# Editing a minibinder against a cyanobacterial protein

The target is an AdoMet activation domain-containing protein from Cyanophyceae, the cyanobacteria. The binder is a helical miniprotein of 64 residues.

Target sequence, possibly a single domain: MEPSTPEPISLRPLAPYEDRLLSALAFFRTQRSRNNQAHHCLSMYLRQSEGRIMAEVGFYARAIGQDPGALLELIYTNPDRAESLIAEWSGSQISQVFEPELSTQSESEIGSPEIGRSGIEPETAP

Starting binder: GLSEKEKRRRLKKLLEEIPEENKGHDRIFLKSTYKNLEKAMKKQGASESDIRVFQELADEILAQ

Backbone model:
């Protein structure tokens, strides 16, 4: 089965005043149609927002162990799968908060007091 | 299990690590991420008390 791609976008009607602003903008920006003007506005916003968008993509990509470009593509082709991966990460983070430290405590104090605990502390925390 | 003090400490550490790793992230992103974590807490059956502590900590960090 071919990877799915989203349908082309189809927008609900704008609020009445916004719709008039779009017409005026298209009119003054020369020969562009309302559709072309709307496309241009959206394209400009996305390009200007790329850094912010990709920062969020990058955070979650690191969280779930994927390349940022791979997650960007996954969000595009299978957003439900992307949402599931992020939810798994969220659940894992919460579970670790409530996890007991018993495995560390079950180590003898003889072998792991202050010095022996160096292996317990992550030496290279992010 | 865990004492209330230890739960608060671990929750605070988790919530603080997110902005630390993503310097310059806008507040909308932080708020969204914290909402996802809160949803996970609720799904796992966390107590109302634990959820309230989470919300207070998240609000404190978002207020910076």
């Amino acid at each position: 089965m071919e990877p799915s791609t989203p349908e082309p976008i189809s927008l609900r009607p704008l609020a009445p005043y916004e719709d008039r602003l779009l017409s005026a903008l298209a009119f003054f920006r020369t020969q562009r149609s309302r559709n072309n003007q709307a496309h241009h506005c959206l394209s400009m916003y996305l390009r200007q927002s790329e850094g912010r968008i990709m920062a969020e993509v990058g955070f979650y990509a690191r969280a779930i162990g994927q390349d940022p470009g791979a997650l960007l593509e996954l969000i595009y082709t299978n957003p439900d799968r992307a949402e599931s991966l992020i939810a798994e990460w969220s659940g894992s983070q919460i579970s670790q908060v409530f996890e007991p430290e018993l495995s560390t405590q079950s180590e003898s104090e003889i072998g792991s007091p202050e010095i022996g605990r160096s292996g317990i502390e992550p030496e290279t925390a992010p | 299990g865990l004492s209330e003090k230890e739960k608060r400490r671990r929750l605070k550490k988790l919530l603080e690590e997110i902005p630390e790793e993503n310097k310059g992230h806008d507040r909308i992103f932080l708020k969204s991420t914290y909402k996802n974590l809160e949803k996970a807490m609720k799904k796992q059956g966390a107590s109302e008390s634990d959820i309230r502590v989470f919300q207070e900590l998240a609000d404190e960090i978002l207020a910076q």

The target's site is mostly helical. One part runs from Ala55 to Arg62 and includes Phe59 and Tyr60. The other runs from Ile86 through Trp89, Ile94, Val97 and Phe98 into a loop bearing Glu101.

Every structure and every effect on binding here is computed, not measured. Each design edits the best binder so far, called the template.

## 1. L37I

The binder bearing L37I is predicted to engage the target far less tightly than the starting template. Leu37, in the binder's second helix, rests against the target's Trp89, Ser90 and Ile94. Isoleucine branches closer to the backbone and may fit poorly there, but the variant cannot be placed reliably enough to tell.

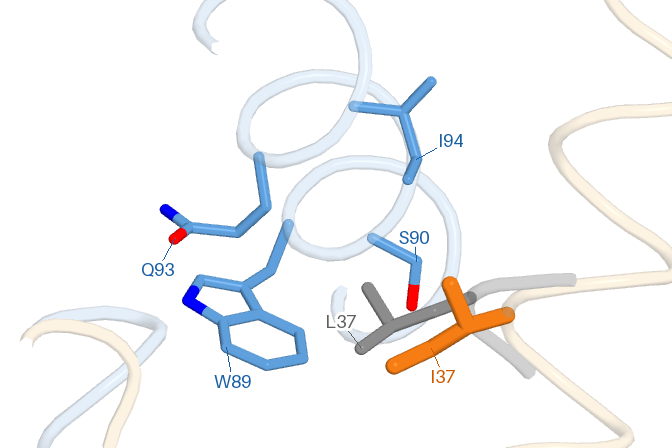
L37I laid onto the template's pose, with the old side chain gray, the new one orange, and target residues Trp89, Ser90, Gln93 and Ile94 blue. The close-ups each come from a single predicted structure, whose polar contacts are dashed; the description keeps to bonds found in a majority of the models.

## 2. E21Q

According to the prediction, the E21Q variant binds about as well as the template. The binder's Glu21 only grazes the target's Phe59 and Arg62. Gln21 forms a backbone hydrogen bond to Arg62, with no evident benefit, and the edit is not kept.

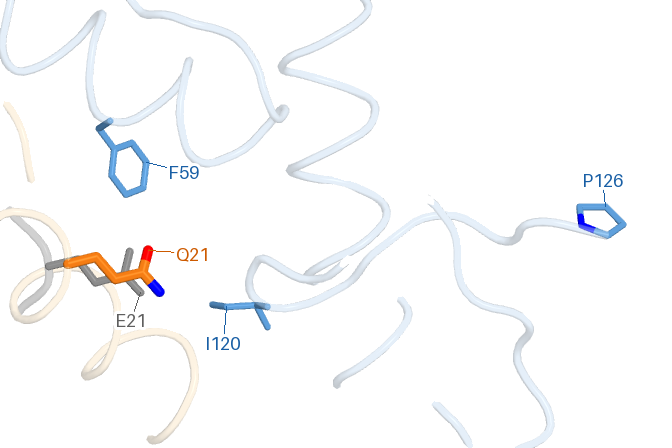
E21Q with target residues Phe59, Ile120 and Pro126.

## 3. L14F+D26N

With L14F+D26N, modelled binding drops. In the binder's first helix, Phe14 lies against the target's Gln93 and Val97 as leucine does, while residue 26 still skims the target's Arg52. The binder's Leu11 even gains contact with the target's Phe98, so the contacts leave the loss unexplained.

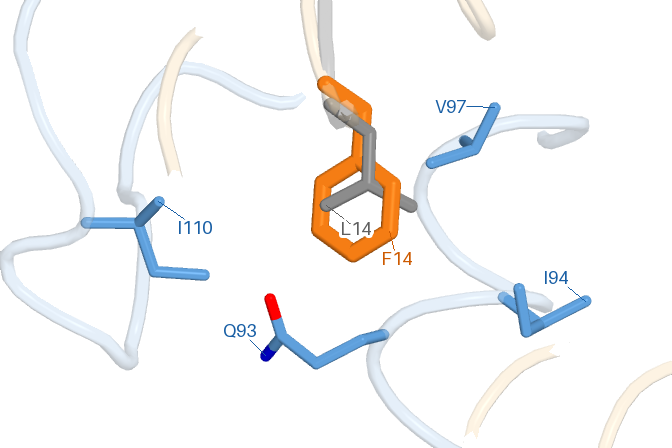
L14F, with the old binder laid onto the new pose, near target residues Gln93, Ile94 and Val97.

## 4. I18V+M41I

The I18V+M41I pair severely compromises predicted affinity. In the template, Ile18 touches the target's Phe59, and Met41 spans its Ile94 and Phe98. Both replacements have less reach, which could loosen this hydrophobic packing, but no dependable complex emerges and neither edit can be blamed alone.

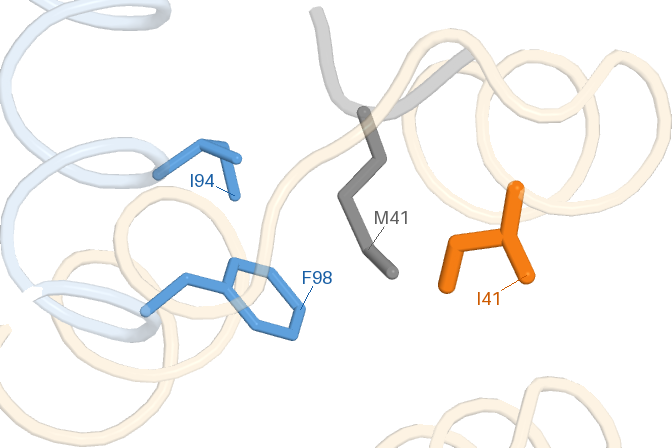
M41I laid onto the template's pose, beside target residues Ile94 and Phe98.

## 5. D50V

The binder bearing D50V is expected to hold the target far less tightly than the template does. Asp50, in the binder's third helix, sits against the target's Phe98. Valine might seem a natural partner for that ring, yet the variant's placement becomes uncertain. Perhaps aspartate supports the binder's local shape.

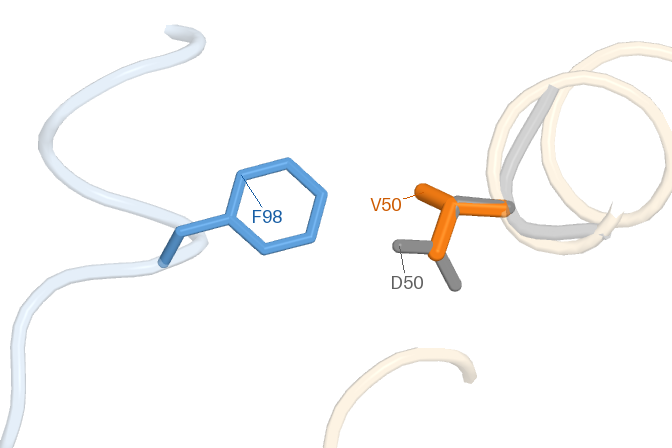
D50V laid onto the template's pose, beside the target's Phe98.

## 6. A46K

The prediction has the A46K variant binding better than the template. Ala46, in a binder loop, makes no lasting contact, whereas Lys46 reaches the target's Phe98. Lysine's long hydrocarbon stem can lie against an aromatic ring, which plausibly explains the gain. This design becomes the template.

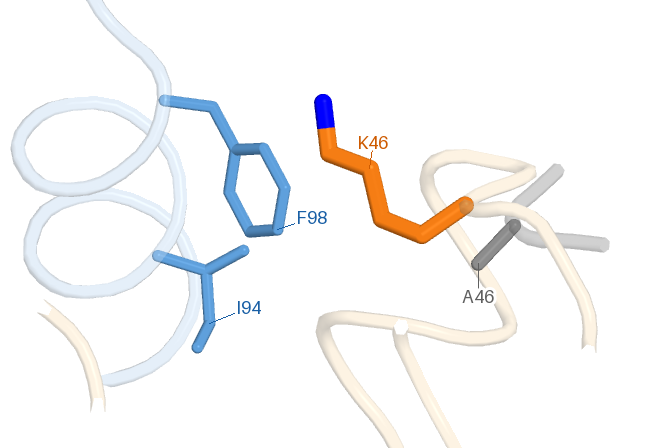
A46K with target residues Ile94 and Phe98.

## 7. H25L+T33V

With H25L+T33V, computed binding rises. Thr33, in the binder's second helix, touches the target's Phe59 and Trp89 and hydrogen-bonds to its Tyr60. Val33 trades that bond for nonpolar contact, and a methyl may suit these aromatic surroundings better than a hydroxyl.

Binder loop residue 25 has no persistent contact on either side of this comparison, though its contribution cannot be excluded. Both edits enter the template.

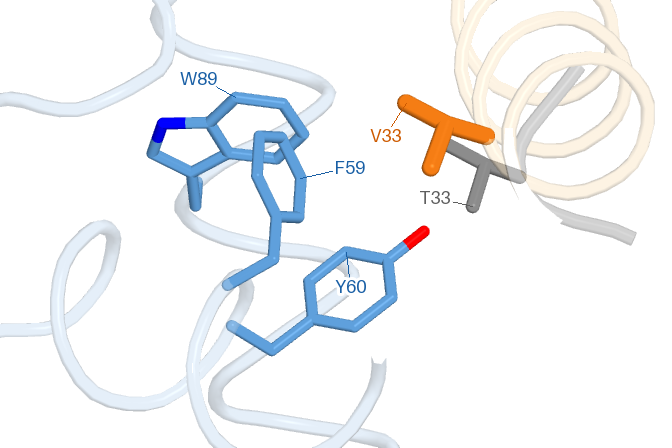
T33V with target residues Phe59, Tyr60 and Trp89.

## 8. L14H+E17L

The L14H+E17L edits weaken predicted affinity. The binder's His14 keeps leucine's contacts with the target's Gln93 and Val97 and adds a hydrogen bond to Gln93, while binder residue 17 stays off the interface. The binder also shifts, and its Leu11 meets the target's Phe98. Burying a polar ring may cost more than the bond repays, but the edits are not tested separately.

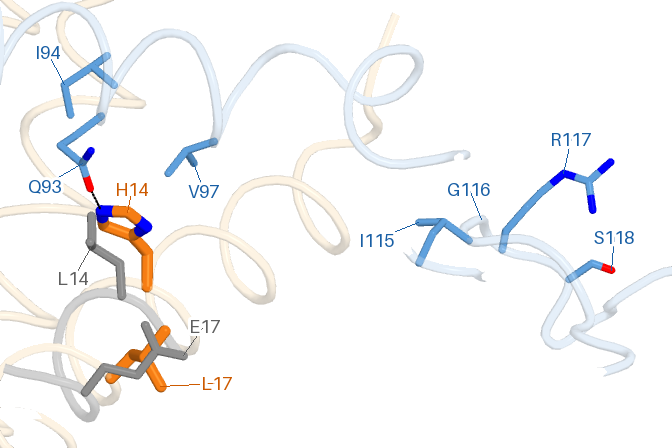
L14H+E17L with target residues including Gln93, Ile94 and Val97.

## 9. I28A

The binder bearing I28A is modelled to engage the target about as tightly as the template, which stays in place. Although residue 28 belongs to the binder's second helix, neither side chain makes sustained contact with the target, probably explaining the tolerance.

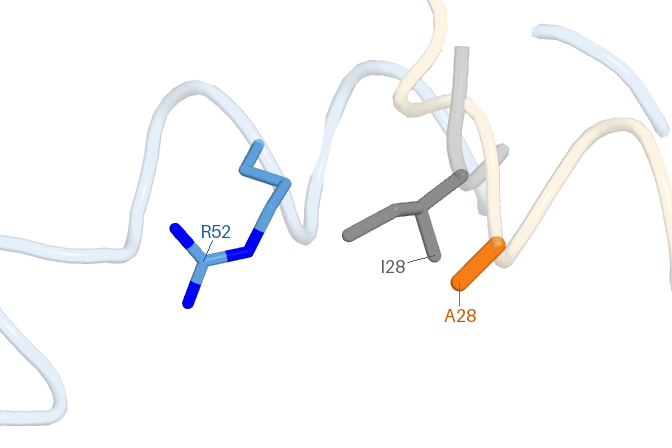
I28A with the target's Arg52.

## 10. R10H+D26W

According to the prediction, R10H+D26W binds worse than the template. Arg10, in the binder's first helix, hydrogen-bonds to the target backbone at Val97 and Glu99 and forms a salt bridge with Glu101. The shorter, mostly neutral histidine retains only the Val97 interactions. That is a likely cost, although the binder's Trp26, now resting on the target's Arg52, could also play a part.

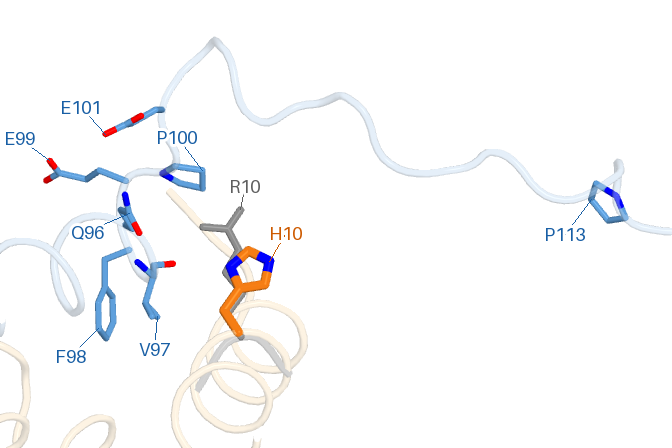
R10H with target residues including Val97, Glu99 and Glu101.

## 11. Q44V

With Q44V, modelled binding holds roughly steady. The binder's Gln44 leans on the target's Ile94 and hydrogen-bonds to Ser95 and the Gly91 backbone. Val44 merely brushes Ile94, and the binder repositions. Those bonds appear dispensable, or the shift compensates for them. The template keeps glutamine.

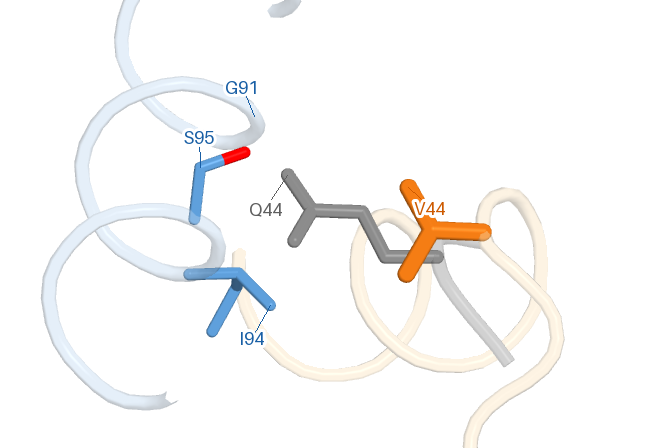
Q44V with target residues Gly91, Ile94 and Ser95.

## 12. V33Y+Q44D

The V33Y+Q44D pair sharply reduces predicted affinity. The binder's Tyr33 still meets the target's Phe59, Tyr60 and Trp89, but Asp44 loses glutamine's hydrogen bonds. Binder residues Leu14, Asn22 and Leu37 also lose their packing against the target's Gln93, Phe59 and Trp89, respectively. Bulky tyrosine may wedge the surfaces apart, and a charge near the target's Ile94 may add to the cost.

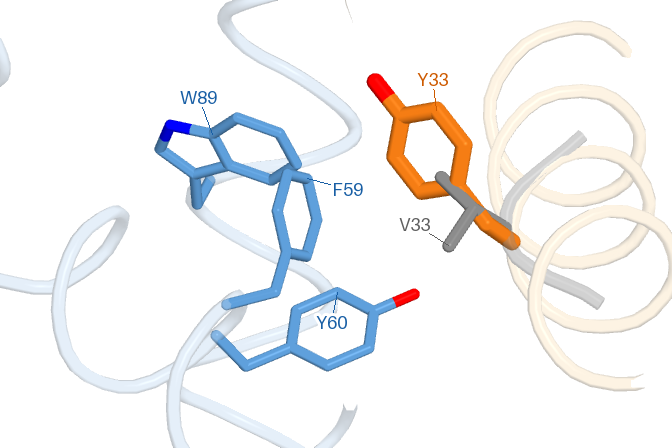
V33Y with target residues Phe59, Tyr60 and Trp89.

## 13. D26S+L37F

The binder bearing D26S+L37F is predicted to engage the target more tightly than the template. Its Phe37 covers the same target residues as Leu37 (Trp89, Ser90, Gln93 and Ile94), and the larger ring may fill that space better. Binder residue 26 moves its glancing contact from the target's Arg52 to Glu56, and the binder's Leu14 leaves Gln93. The credit cannot be divided, and both edits carry forward.

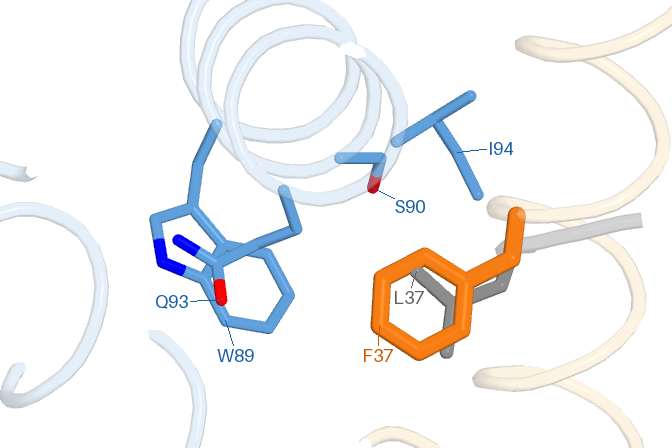
L37F with target residues Trp89, Ser90, Gln93 and Ile94.

## 14. F37V

In the prediction, the F37V variant binds worse than the template. Valine still reaches the target's Trp89 and Ile94 but loses Ser90 and Gln93, though the binder's Leu14 regains Gln93. This lone edit supports the idea that phenylalanine's broader coverage matters.

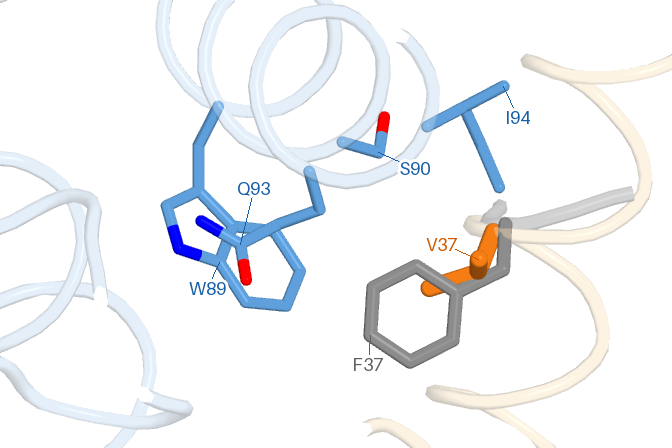
F37V with target residues Trp89, Ser90, Gln93 and Ile94.

## 15. L14S+I18S

With L14S+I18S, computed binding drops steeply. The template's Leu14 and Ile18 cover the target's Val97 and Phe59, whereas Ser14 hardly reaches Val97 and Ser18 has no stable partner. The binder's Leu2 also loses the target's Phe98, and its Arg10 loses the hydrogen bond to Val97. Small polar side chains seem unable to keep the first helix seated.

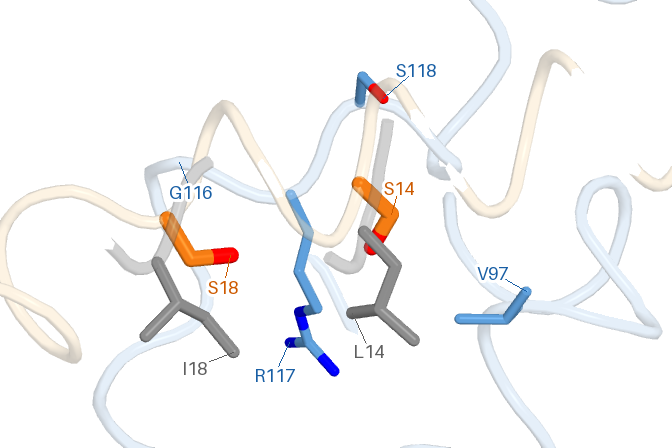
L14S+I18S, with the old binder laid onto the new pose, near target residues Val97, Gly116, Arg117 and Ser118.

## 16. G24D

The G24D edit leaves predicted affinity about the same. Gly24 sits in a binder loop without a regular target partner, and aspartate only skims the target's Ala55. The position seems peripheral, and the template is unchanged.

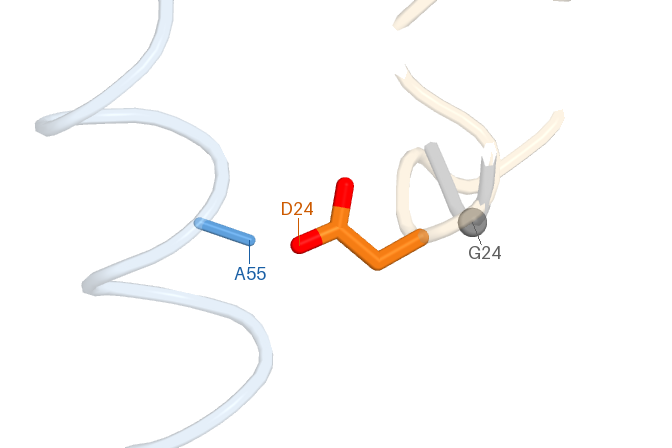
G24D with the target's Ala55.

## 17. F29Y

The binder bearing F29Y is expected to grip the target less tightly than the template. Phe29, in the binder's second helix, nestles against the target's Glu56, Phe59 and Tyr60. Tyr29 keeps Glu56 but exchanges the aromatic partners for Arg52. The added hydroxyl may steer the ring toward more polar surroundings.

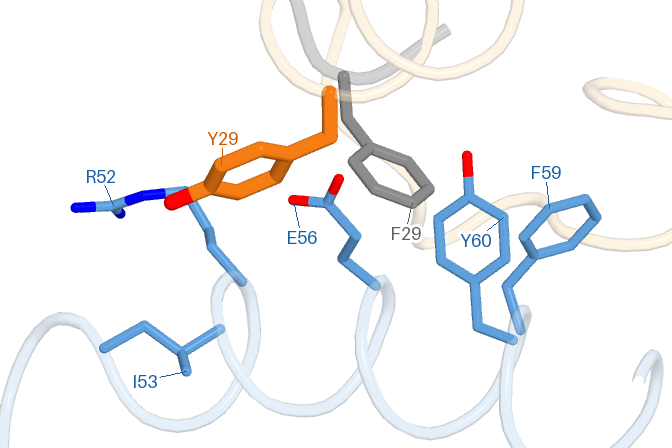
F29Y with target residues Arg52, Ile53, Glu56, Phe59 and Tyr60.

## 18. E16Q

According to the prediction, E16Q binds much as the template does. Residue 16, in the binder's first helix, has no consistent target contact in either form, so its charge probably matters little. The edit is not kept.

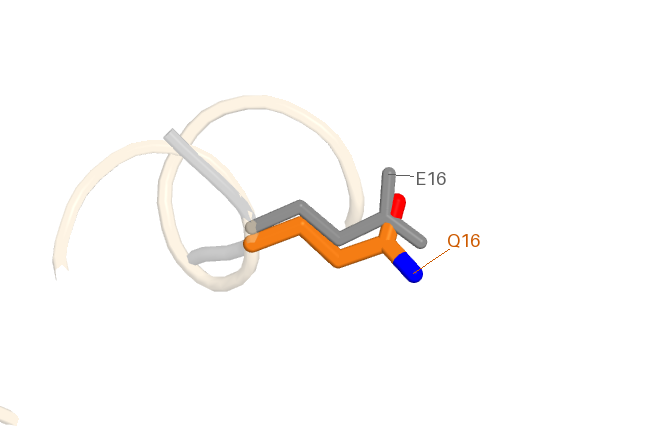
E16Q, with no target residue close enough to draw.

## 19. N22T+F37W

With N22T+F37W, modelled binding drops. In the binder's loop, Thr22 still touches the target's Phe59 but lacks asparagine's hydrogen bond to Arg62, and neighbouring Leu25 loses a contact it has by now made with Phe59. The binder's Trp37 keeps phenylalanine's partners. A loosened loop, an oversized ring or both could be responsible.

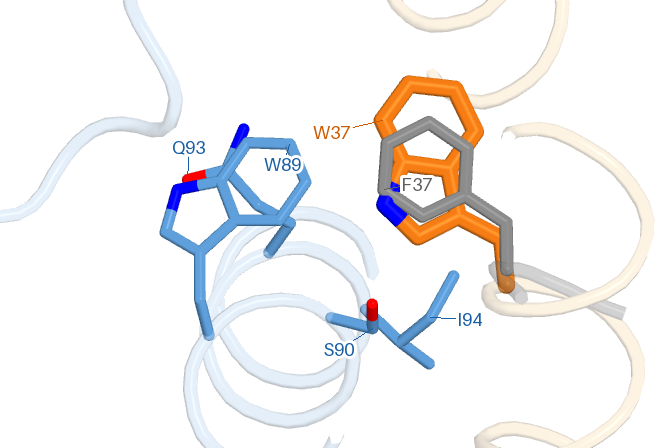
F37W with target residues Trp89, Ser90, Gln93 and Ile94.

## The resulting binder

The best binder is design 13, which carries H25L+D26S+T33V+L37F+A46K. It is predicted to bind far better than the start, and its interface is modelled with confidence.

Final sequence: GLSEKEKRRRLKKLLEEIPEENKGLSRIFLKSVYKNFEKAMKKQGKSESDIRVFQELADEILAQ

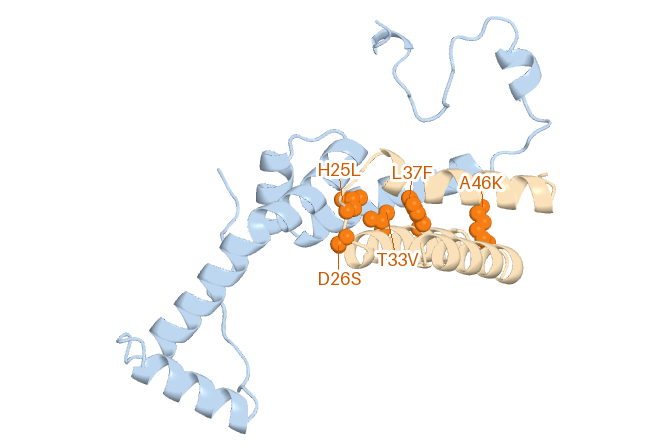
The final complex, with the target pale blue, the binder pale orange and side chains that differ from the start as orange spheres.

## What this target wants from a binder

The predictions favor closely fitted nonpolar side chains against the target's Phe59, Tyr60, Trp89 and Ile94. On the binder's second helix, that means phenylalanine at 29 and 37, each supported by a single edit, and compact valine at 33, supported only by paired edits. Around the target's Phe98, they favor the binder's long Lys46 and its original Asp50.

Paired edits also suggest keeping the binder's hydrophobic Leu14, Ile18 and Met41, along with Arg10 facing the target's acidic loop and Asn22 facing its Arg62. Binder positions 16, 21, 24, 28 and 44 each tolerate the replacement tested alone.

The predictions disfavor isoleucine or valine at binder position 37, tyrosine at 29 and valine at 50, as well as serines at both 14 and 18, or Tyr33 combined with Asp44. Shape appears to matter as much as hydrophobicity, since even exchanging leucine for isoleucine can cost a great deal of predicted binding.